# Editing a helical minibinder against GrpE

Target, protein GrpE from unclassified Candidatus Dependentiae: MINDQENNINNEQDNVKQDNNVQVDNCKIELDSIKNQLLRVNADFDNFKKRVSKERSEWEDLARFAVIEDILPIFDDFERAVELSKSSVDEKNKSWIDGFEIIYKNFKKMLDALNVKEVDCSGDFNPEFHEALMQVESESHKTGEIVLVLNKGYALNGKVIRHARVSVAK

Starting minibinder, 72 residues: MSEEDKKRILESVRTMKEAAEKLGSAVKDTLEKLENNSDLEEIKKAIEVVAKKFDDYIEKLDKLEKLLEEIN

The predicted pose of the binder on its target:
């Protein structure tokens, strides 16, 4: 009856070592699969892409989408940490708070250099650009206006990488 | 996918890796400038998580870059 748990126990006992080895092996397997898929895509797409040099720009954007999308949660966490640091400002911690503000500005400059633009959240909710997580009552907002930006959204060349996550006035 | 498309994907990965390395290094440099201040321990821990996430992201991009180079 419990032979499944004994097999699982062996997996659990090696979990830290197996997680490291499995992560490395999984990365190699995934990258080998991507290599083979790229070779097949190369053969399939040569005719499809010959006459549309503009699709070349689309392929580059897709690769940039993937790597940019993965960094955005890191910067969400960074922004929250910086906001926490501002609530503790005093004379001794001002210089490192200023350091984090400089890093934040450099992140924004990096996104600008990559032509990644922040989604505009200054007006009404628009499902093309925004994801509404909750509706809230607000005396200072009309129904359908964005009240709070919970996570910033980003677009590359007009195509949304990640929707802004917002609260919307009732 | 053409050889030119593979080169462009590789350049995008390299650009993001370089940007992530610069930002992650700046985060670490800022953490080193933090004095040992027990009042700020939670903020320091939050920023240390960010620095580690940059390191993990850079490692993934480095592995992807090397494998894409082997295709070429």
């Amino acid at each position: 009856m419990i032979n499944d748990q004994e097999n699982n126990i062996n997996n659990e006992q090696d979990n830290v070592k197996q997680d490291n080895n499995v992560q490395v092996d999984n990365c190699k397997i995934e990258l080998d699969s991507i290599k083979n898929q790229l070779l097949r895509v190369n053969a399939d797409f040569d005719n499809f892409k010959k006459r549309v040099s503009k699709e070349r720009s689309e392929w580059e954007d897709l690769a940039r989408f993937a790597v940019i999308e993965d960094i955005l949660p890191i910067f969400d966490d960074f922004e929250r940490a910086v906001e926490l640091s501002k609530s503790s400002v005093d004379e001794k911690n001002k210089s490192w708070i200023d350091g984090f503000e400089i890093i934040y500005k450099n992140f924004k400059k990096m996104l600008d250099a990559l032509n990644v633009k922040e989604v505009d959240c200054s007006g009404d909710f628009n499902p093309e650009f925004h994801e509404a997580l909750m509706q809230v009552e607000s005396e200072s907002h009309k129904t359908g206006e964005i009240v709070l930006v919970l996570n910033k959204g980003y677009a590359l060349n007009g195509k949304v990488i990640r929707h802004a996550r917002v609260s919307v006035a009732k | 996918m053409s050889e030119e498309d593979k080169k462009r994907i590789l350049e995008s990965v390299r650009t993001m890796k370089e940007a992530a390395e610069k930002l992650g290094s700046a985060v670490k440099d800022t953490l080193e400038k933090l004095e040992n201040n027990s009042d700020l321990e939670e903020i320091k821990k939050a920023i240390e998580v960010v620095a580690k996430k940059f390191d993990d992201y850079i490692e993934k991009l480095d592995k992807l870059e090397k494998l894409l180079e082997e295709i070429n």

The site is a helical surface of GrpE. Its hydrophobic stretch runs from Val67, Ile71 and Ile74 across Phe78, Phe107 and Met110 to Phe100 and Trp96, with charged residues such as Arg56 and Asp77 along the margins. The binder lays two helices against it.

Nothing here has been measured: the structures and all effects on binding are computational predictions. Each variant is made from, and compared with, the best design so far, called the incumbent.

## 1. M1Y, L23I, V50S and I71D

With M1Y, L23I, V50S and I71D, predicted affinity falls. In the incumbent, binder Leu23 rests against target Phe107 and Met110, and binder Val50 against target Asp77 and Phe78. The variant cannot be placed reliably, so its contacts are unknown, but a small polar serine is plausibly a poor partner for an aromatic ring.

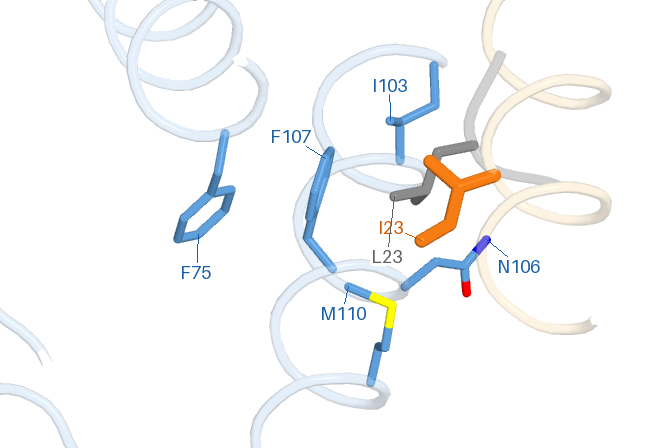
L23I, with the old side chain gray, the new one orange, and target residues including Ile103, Phe107 and Met110 blue. Each close-up shows one of several predicted models, with close polar atoms joined by dashes; the text goes by what most predictions agree on, which may be fewer bonds.

## 2. D5N and F54Y

The pair D5N and F54Y is predicted to diminish binding. Binder Asp5 only grazes the target, whereas binder Phe54 lies against target Ile74. No dependable complex emerges, although one possible cost is burying tyrosine's hydroxyl among nonpolar groups.

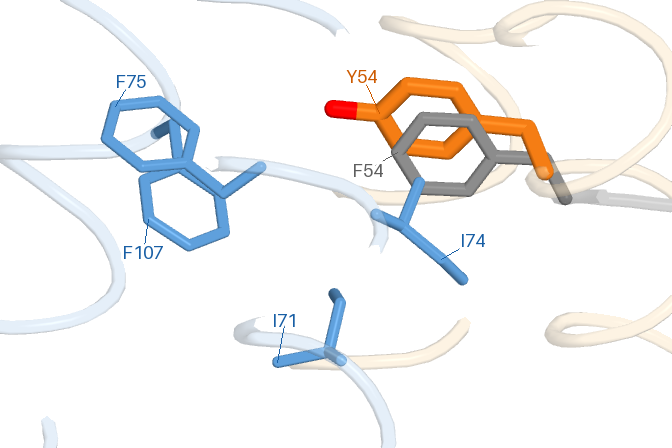
F54Y beside target Ile71, Ile74, Phe75 and Phe107.

## 3. F54Y and Y57E

Combining F54Y with Y57E lowers predicted affinity. Binder Tyr57 normally hydrogen-bonds to the backbone of target Val67 and covers target Asp70, Ile71 and Ile74. The new arrangement is uncertain, but glutamate would remove that ring and bring a negative charge near the target's aspartate.

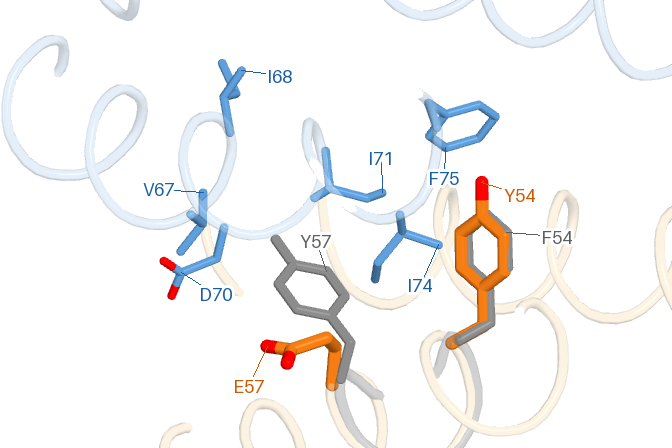
Y57E and F54Y overlaid on the earlier pose, near target Val67, Asp70, Ile71 and Ile74.

## 4. M1L, L23M, K53M and Y57N

The edits M1L, L23M, K53M and Y57N are predicted to diminish binding, and leave the binder's position unresolved. Methionine cannot keep the salt bridge from binder Lys53 to target Asp77, and asparagine offers far less packing surface than binder Tyr57. Either loss could contribute.

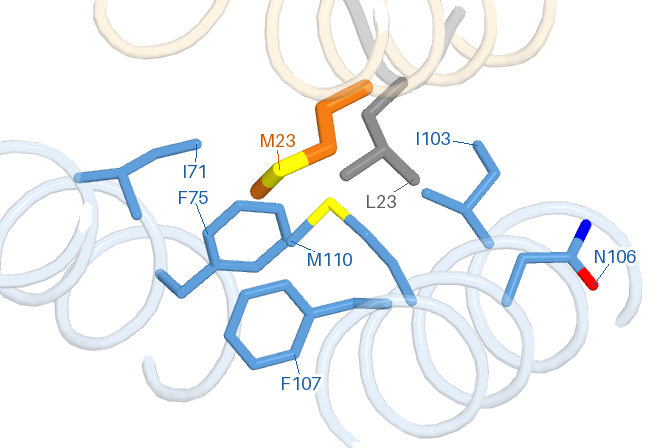
L23M overlaid on the earlier pose, near target Ile103, Phe107 and Met110.

## 5. M16I and V50I

With M16I and V50I, predicted affinity rises sharply, and both edits are carried forward. Binder Met16 touched target Val67, Ile68 and Ile71; isoleucine keeps the valine contact and trades the others for target Met110 and Leu114. Binder Ile50 still meets target Asp77 and Phe78, now with an extra carbon.

Elsewhere, binder Phe54 gains target Phe78 and Phe107, and binder Asp39 forms a salt bridge with target Lys92, while binder Val27 and Ile47 lose some packing. The branched isoleucines may seat the helices more snugly, though their contributions cannot be separated.

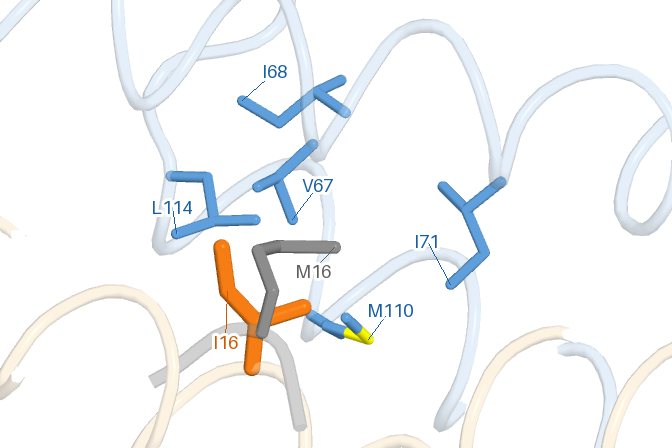
M16I among target Val67, Ile68, Ile71, Met110 and Leu114.

## 6. L34R and Y57H

Together, L34R and Y57H are predicted to diminish binding greatly. Arginine puts a charge where binder Leu34 meets target Trp96, and histidine may be too short to make the backbone hydrogen bond of binder Tyr57. Without a trustworthy structure, both explanations remain inferences.

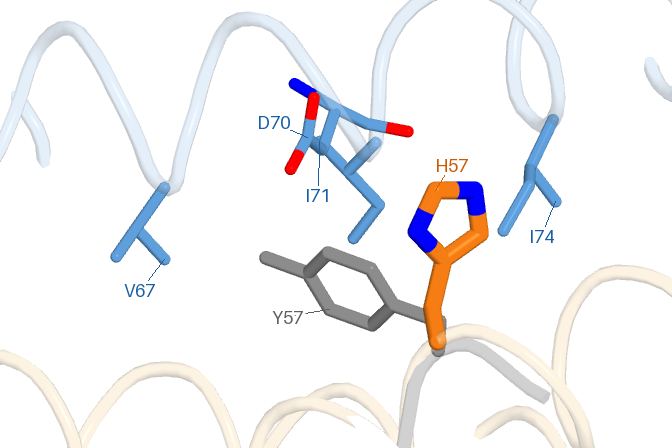
Y57H overlaid on the earlier pose, beside target Val67, Asp70, Ile71 and Ile74.

## 7. E4V, L23R, L34K and K53L

After E4V, L23R, L34K and K53L, predicted affinity falls steeply, with no clear binding arrangement. The edits remove the charges that pair with target Arg56 and Asp77, while adding charges where leucines met target Phe107 and Trp96. This probably mismatches both the polar margin and the hydrophobic centre.

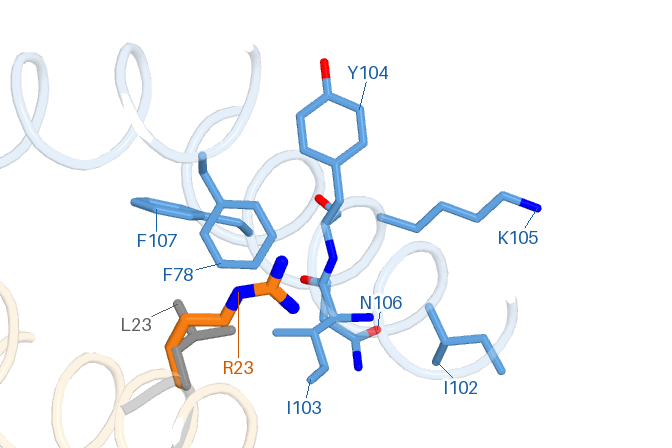
L23R overlaid on the earlier pose, near target Ile103, Asn106 and Phe107.

## 8. A19L and I50M

A19L with I50M brings a large fall in predicted affinity. Binder Ala19 sits against target Met110, where leucine may not fit, and a flexible methionine may cover target Phe78 less neatly than isoleucine. The modelled complex is too uncertain to test either idea.

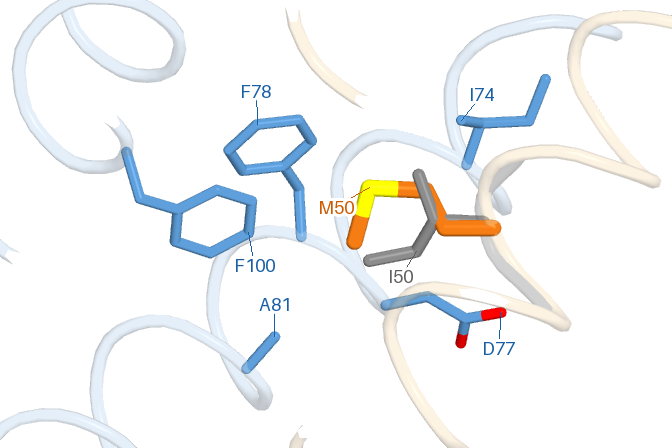
I50M overlaid on the earlier pose, beside target Asp77, Phe78 and Ala81.

## 9. Y57L and L64E

The variant carrying Y57L and L64E is predicted to diminish binding. Leucine retains target Ile71 and Ile74 but loses the packing against target Asp70 and the hydrogen bond to target Val67, suggesting that hydrophobic bulk only partly replaces tyrosine. Binder residue 64 stays peripheral, and the salt bridge to target Lys92 disappears.

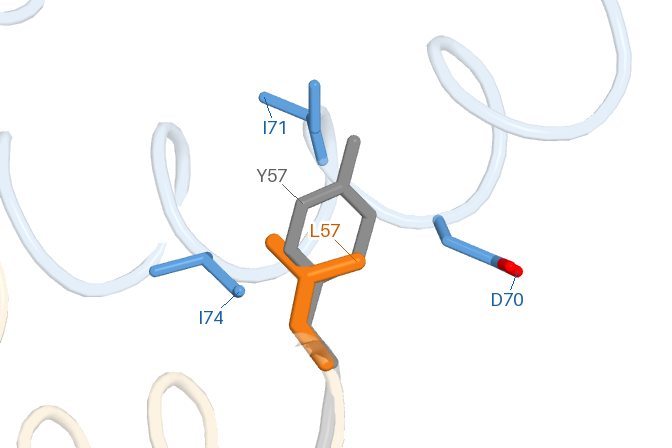
Y57L beside target Asp70, Ile71 and Ile74, with the old binder overlaid on the new pose.

## 10. L40G, I50V, F54M and L61A

With L40G, I50V, F54M and L61A, predicted affinity falls a long way. Binder Gly40 lets go of target Asn93 and Trp96, and binder Ala61 no longer reaches target Val67. Binder Met54 keeps target Ile74 but loses both phenylalanine partners, while binder Val50 retains its neighbours. Thinner packing across the site is the likely cost.

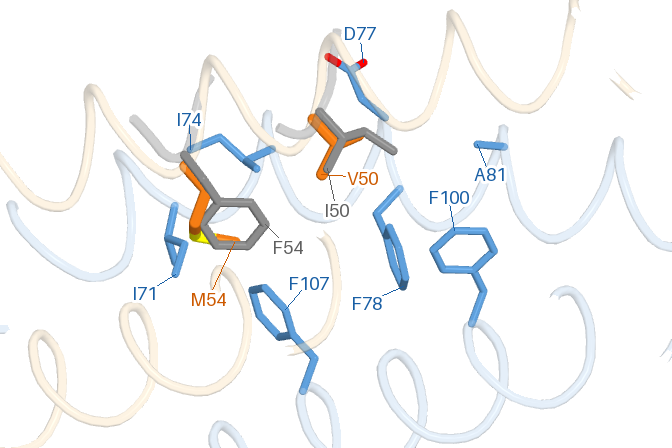
I50V and F54M near target Ile74, Asp77, Phe78 and Phe107.

## 11. E4N, V27K, F54Y and K60R

E4N, V27K, F54Y and K60R are predicted to diminish binding severely, and yield no reliable placement. Binder Lys27 would bring a charge against target Phe78, and binder Asn4 cannot form a salt bridge with target Arg56. Tyrosine at binder position 54 again accompanies a loss, though never as a lone edit.

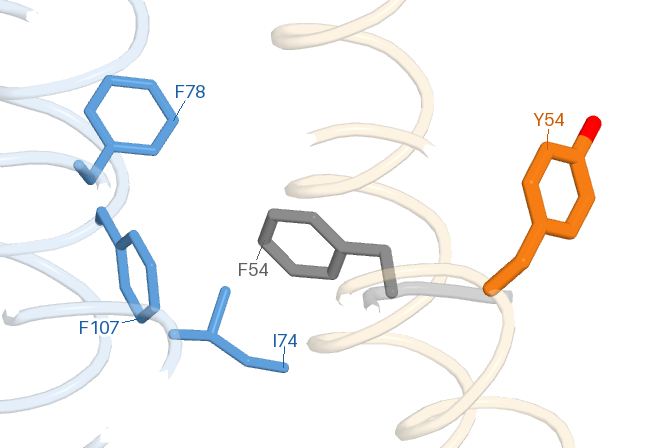
F54Y overlaid on the earlier pose, beside target Ile74, Phe78 and Phe107.

## 12. D5E, E11N, N37K and I43V

D5E, E11N, N37K and I43V are predicted to boost binding, and all enter the incumbent. Binder Val43 keeps isoleucine's partners, target Leu84, Ser85 and Trp96, so the smaller side chain seems sufficient. Binder residues 5 and 11 make little or no contact, and binder Lys37 gives up a hydrogen bond to target Asn93. The salt bridge to target Lys92 is also lost, so the contacts do not explain the gain.

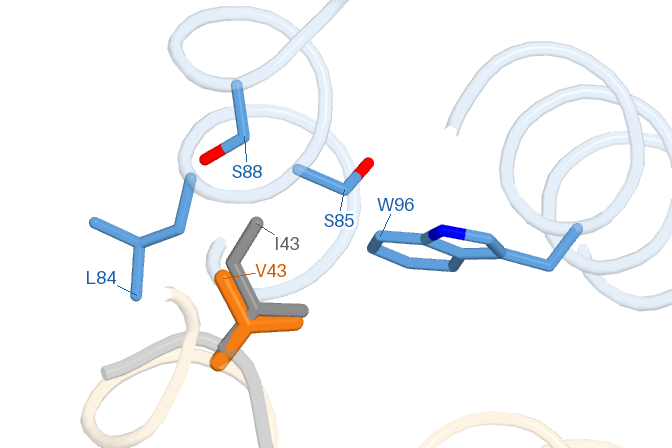
I43V among target Leu84, Ser85, Ser88 and Trp96.

## 13. I16M, T30L, V49K and K53R

Under I16M, T30L, V49K and K53R, predicted affinity falls sharply. Yet contacts multiply: binder Leu30 adds target Trp96 and Ile103, and binder Lys49 and Arg53 both form salt bridges with target Asp77. The return to methionine at binder position 16, which regains target Ile71, may undo some of the benefit of variant 5, but the contacts alone give no clear cause.

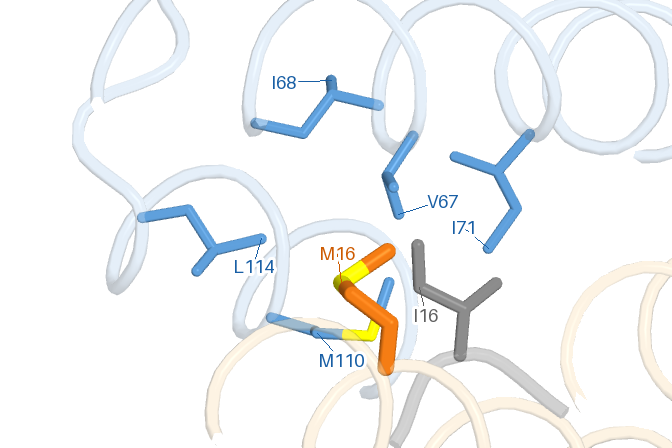
I16M among target Val67, Ile71, Met110 and Leu114.

## 14. E5F and I9T

E5F and I9T leave predicted affinity essentially unchanged, so the incumbent stays. Binder Phe5 spreads over target Arg56, Trp59 and Glu60, where glutamate made only glancing contact, while binder Thr9 loosens the packing against target Ala63. The effects may cancel, or both may be small.

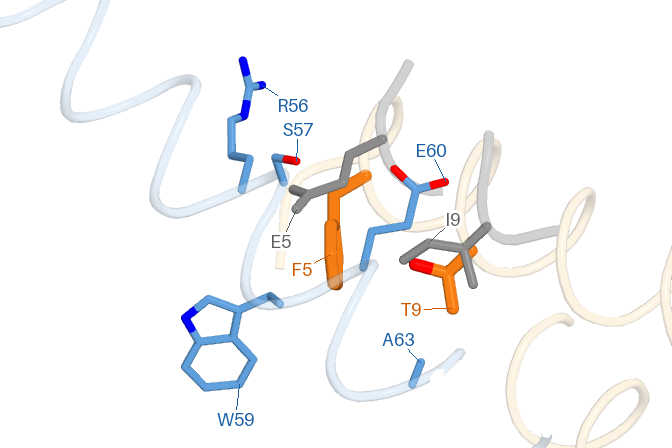
E5F and I9T near target Arg56, Trp59, Glu60 and Ala63.

## 15. I9V and L40V

With I9V and L40V, predicted affinity rises, and this variant becomes the incumbent. Binder Val9 still meets target Ala63, and binder Val40 keeps target Trp96 while releasing target Asn93. The salt bridge from binder Asp39 to target Lys92 returns, perhaps because the smaller neighbouring side chain lets the loop settle.

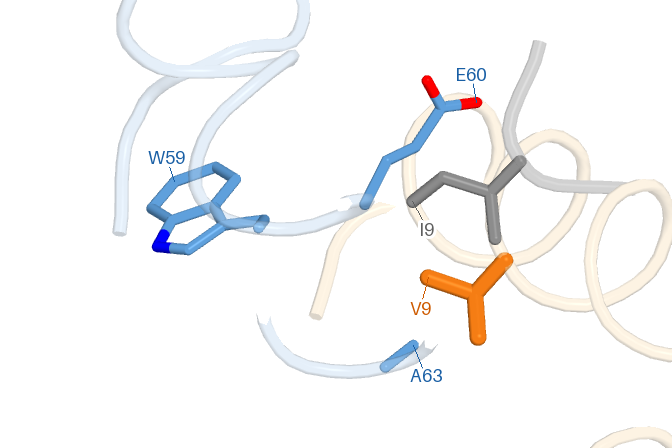
I9V beside target Trp59, Glu60 and Ala63.

## 16. R8K and I50L

The pair R8K and I50L is predicted to diminish binding greatly. Binder Arg8 pairs with target Glu60, and binder Ile50 lies against target Asp77 and Phe78. Charge and hydrophobicity are conserved, so reach or branching may matter, but no credible complex is available to show how.

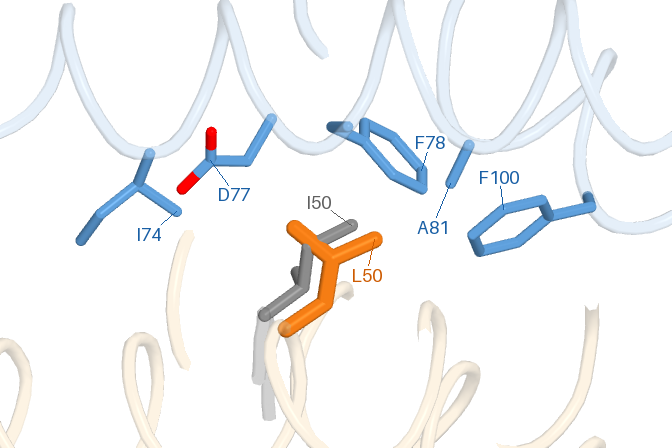
I50L near target Ile74, Asp77, Phe78 and Ala81.

## 17. T30I and Y57E

With T30I and Y57E, predicted affinity falls steeply, and the binding geometry is undetermined. Binder Thr30 touches target Phe100, where isoleucine may be too bulky. As in variant 3, glutamate would sacrifice the ring of binder Tyr57 and could repel target Asp70.

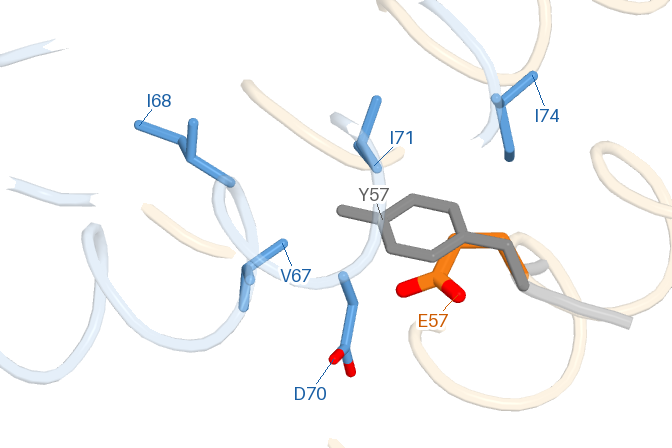
Y57E beside target Val67, Asp70, Ile71 and Ile74.

## The resulting design

Variant 15 is the best overall, with predicted affinity far above the start and a confidently modelled interface. It carries D5E, I9V, E11N, M16I, N37K, L40V, I43V and V50I.

Final sequence: MSEEEKKRVLNSVRTIKEAAEKLGSAVKDTLEKLENKSDVEEVKKAIEVIAKKFDDYIEKLDKLEKLLEEIN

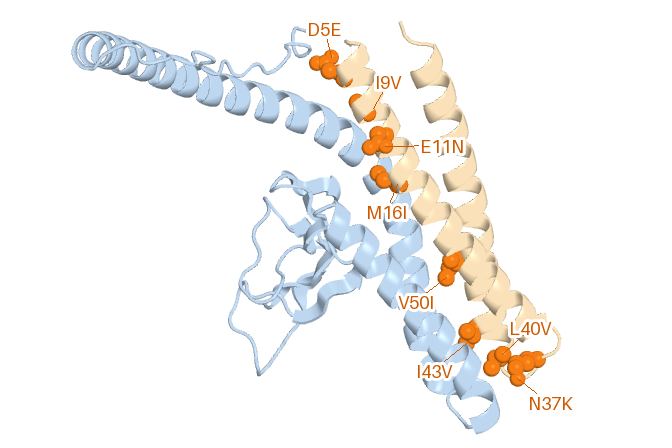
The final complex, with the target pale blue, the binder pale orange, and side chains that differ from the start as orange spheres.

## What this target wants

Because every variant combines edits, preferences at single positions are inferred. The predictions favor a closely fitted hydrophobic centre: binder Ile16 against target Val67, Met110 and Leu114; binder Ile50 against target Phe78; and binder Phe54 among target Ile74, Phe78 and Phe107. Binder Tyr57 supplies both a ring and a hydrogen bond to the target's backbone, and every variant replacing it fares worse.

Around this centre, the predictions favor a small residue at binder position 19 and nonpolar ones at 23, 27, 34 and 61, with valine sufficient at 9, 40 and 43. Charges suit the margins, where binder Arg8, Asp39 and Lys53 pair with target Glu60, Lys92 and Asp77, respectively. The predictions argue against putting charges in the nonpolar positions, adding a hydroxyl to binder Phe54, trimming several packing residues at once, or assuming that another hydrophobic side chain can stand in for isoleucine at binder positions 16 and 50.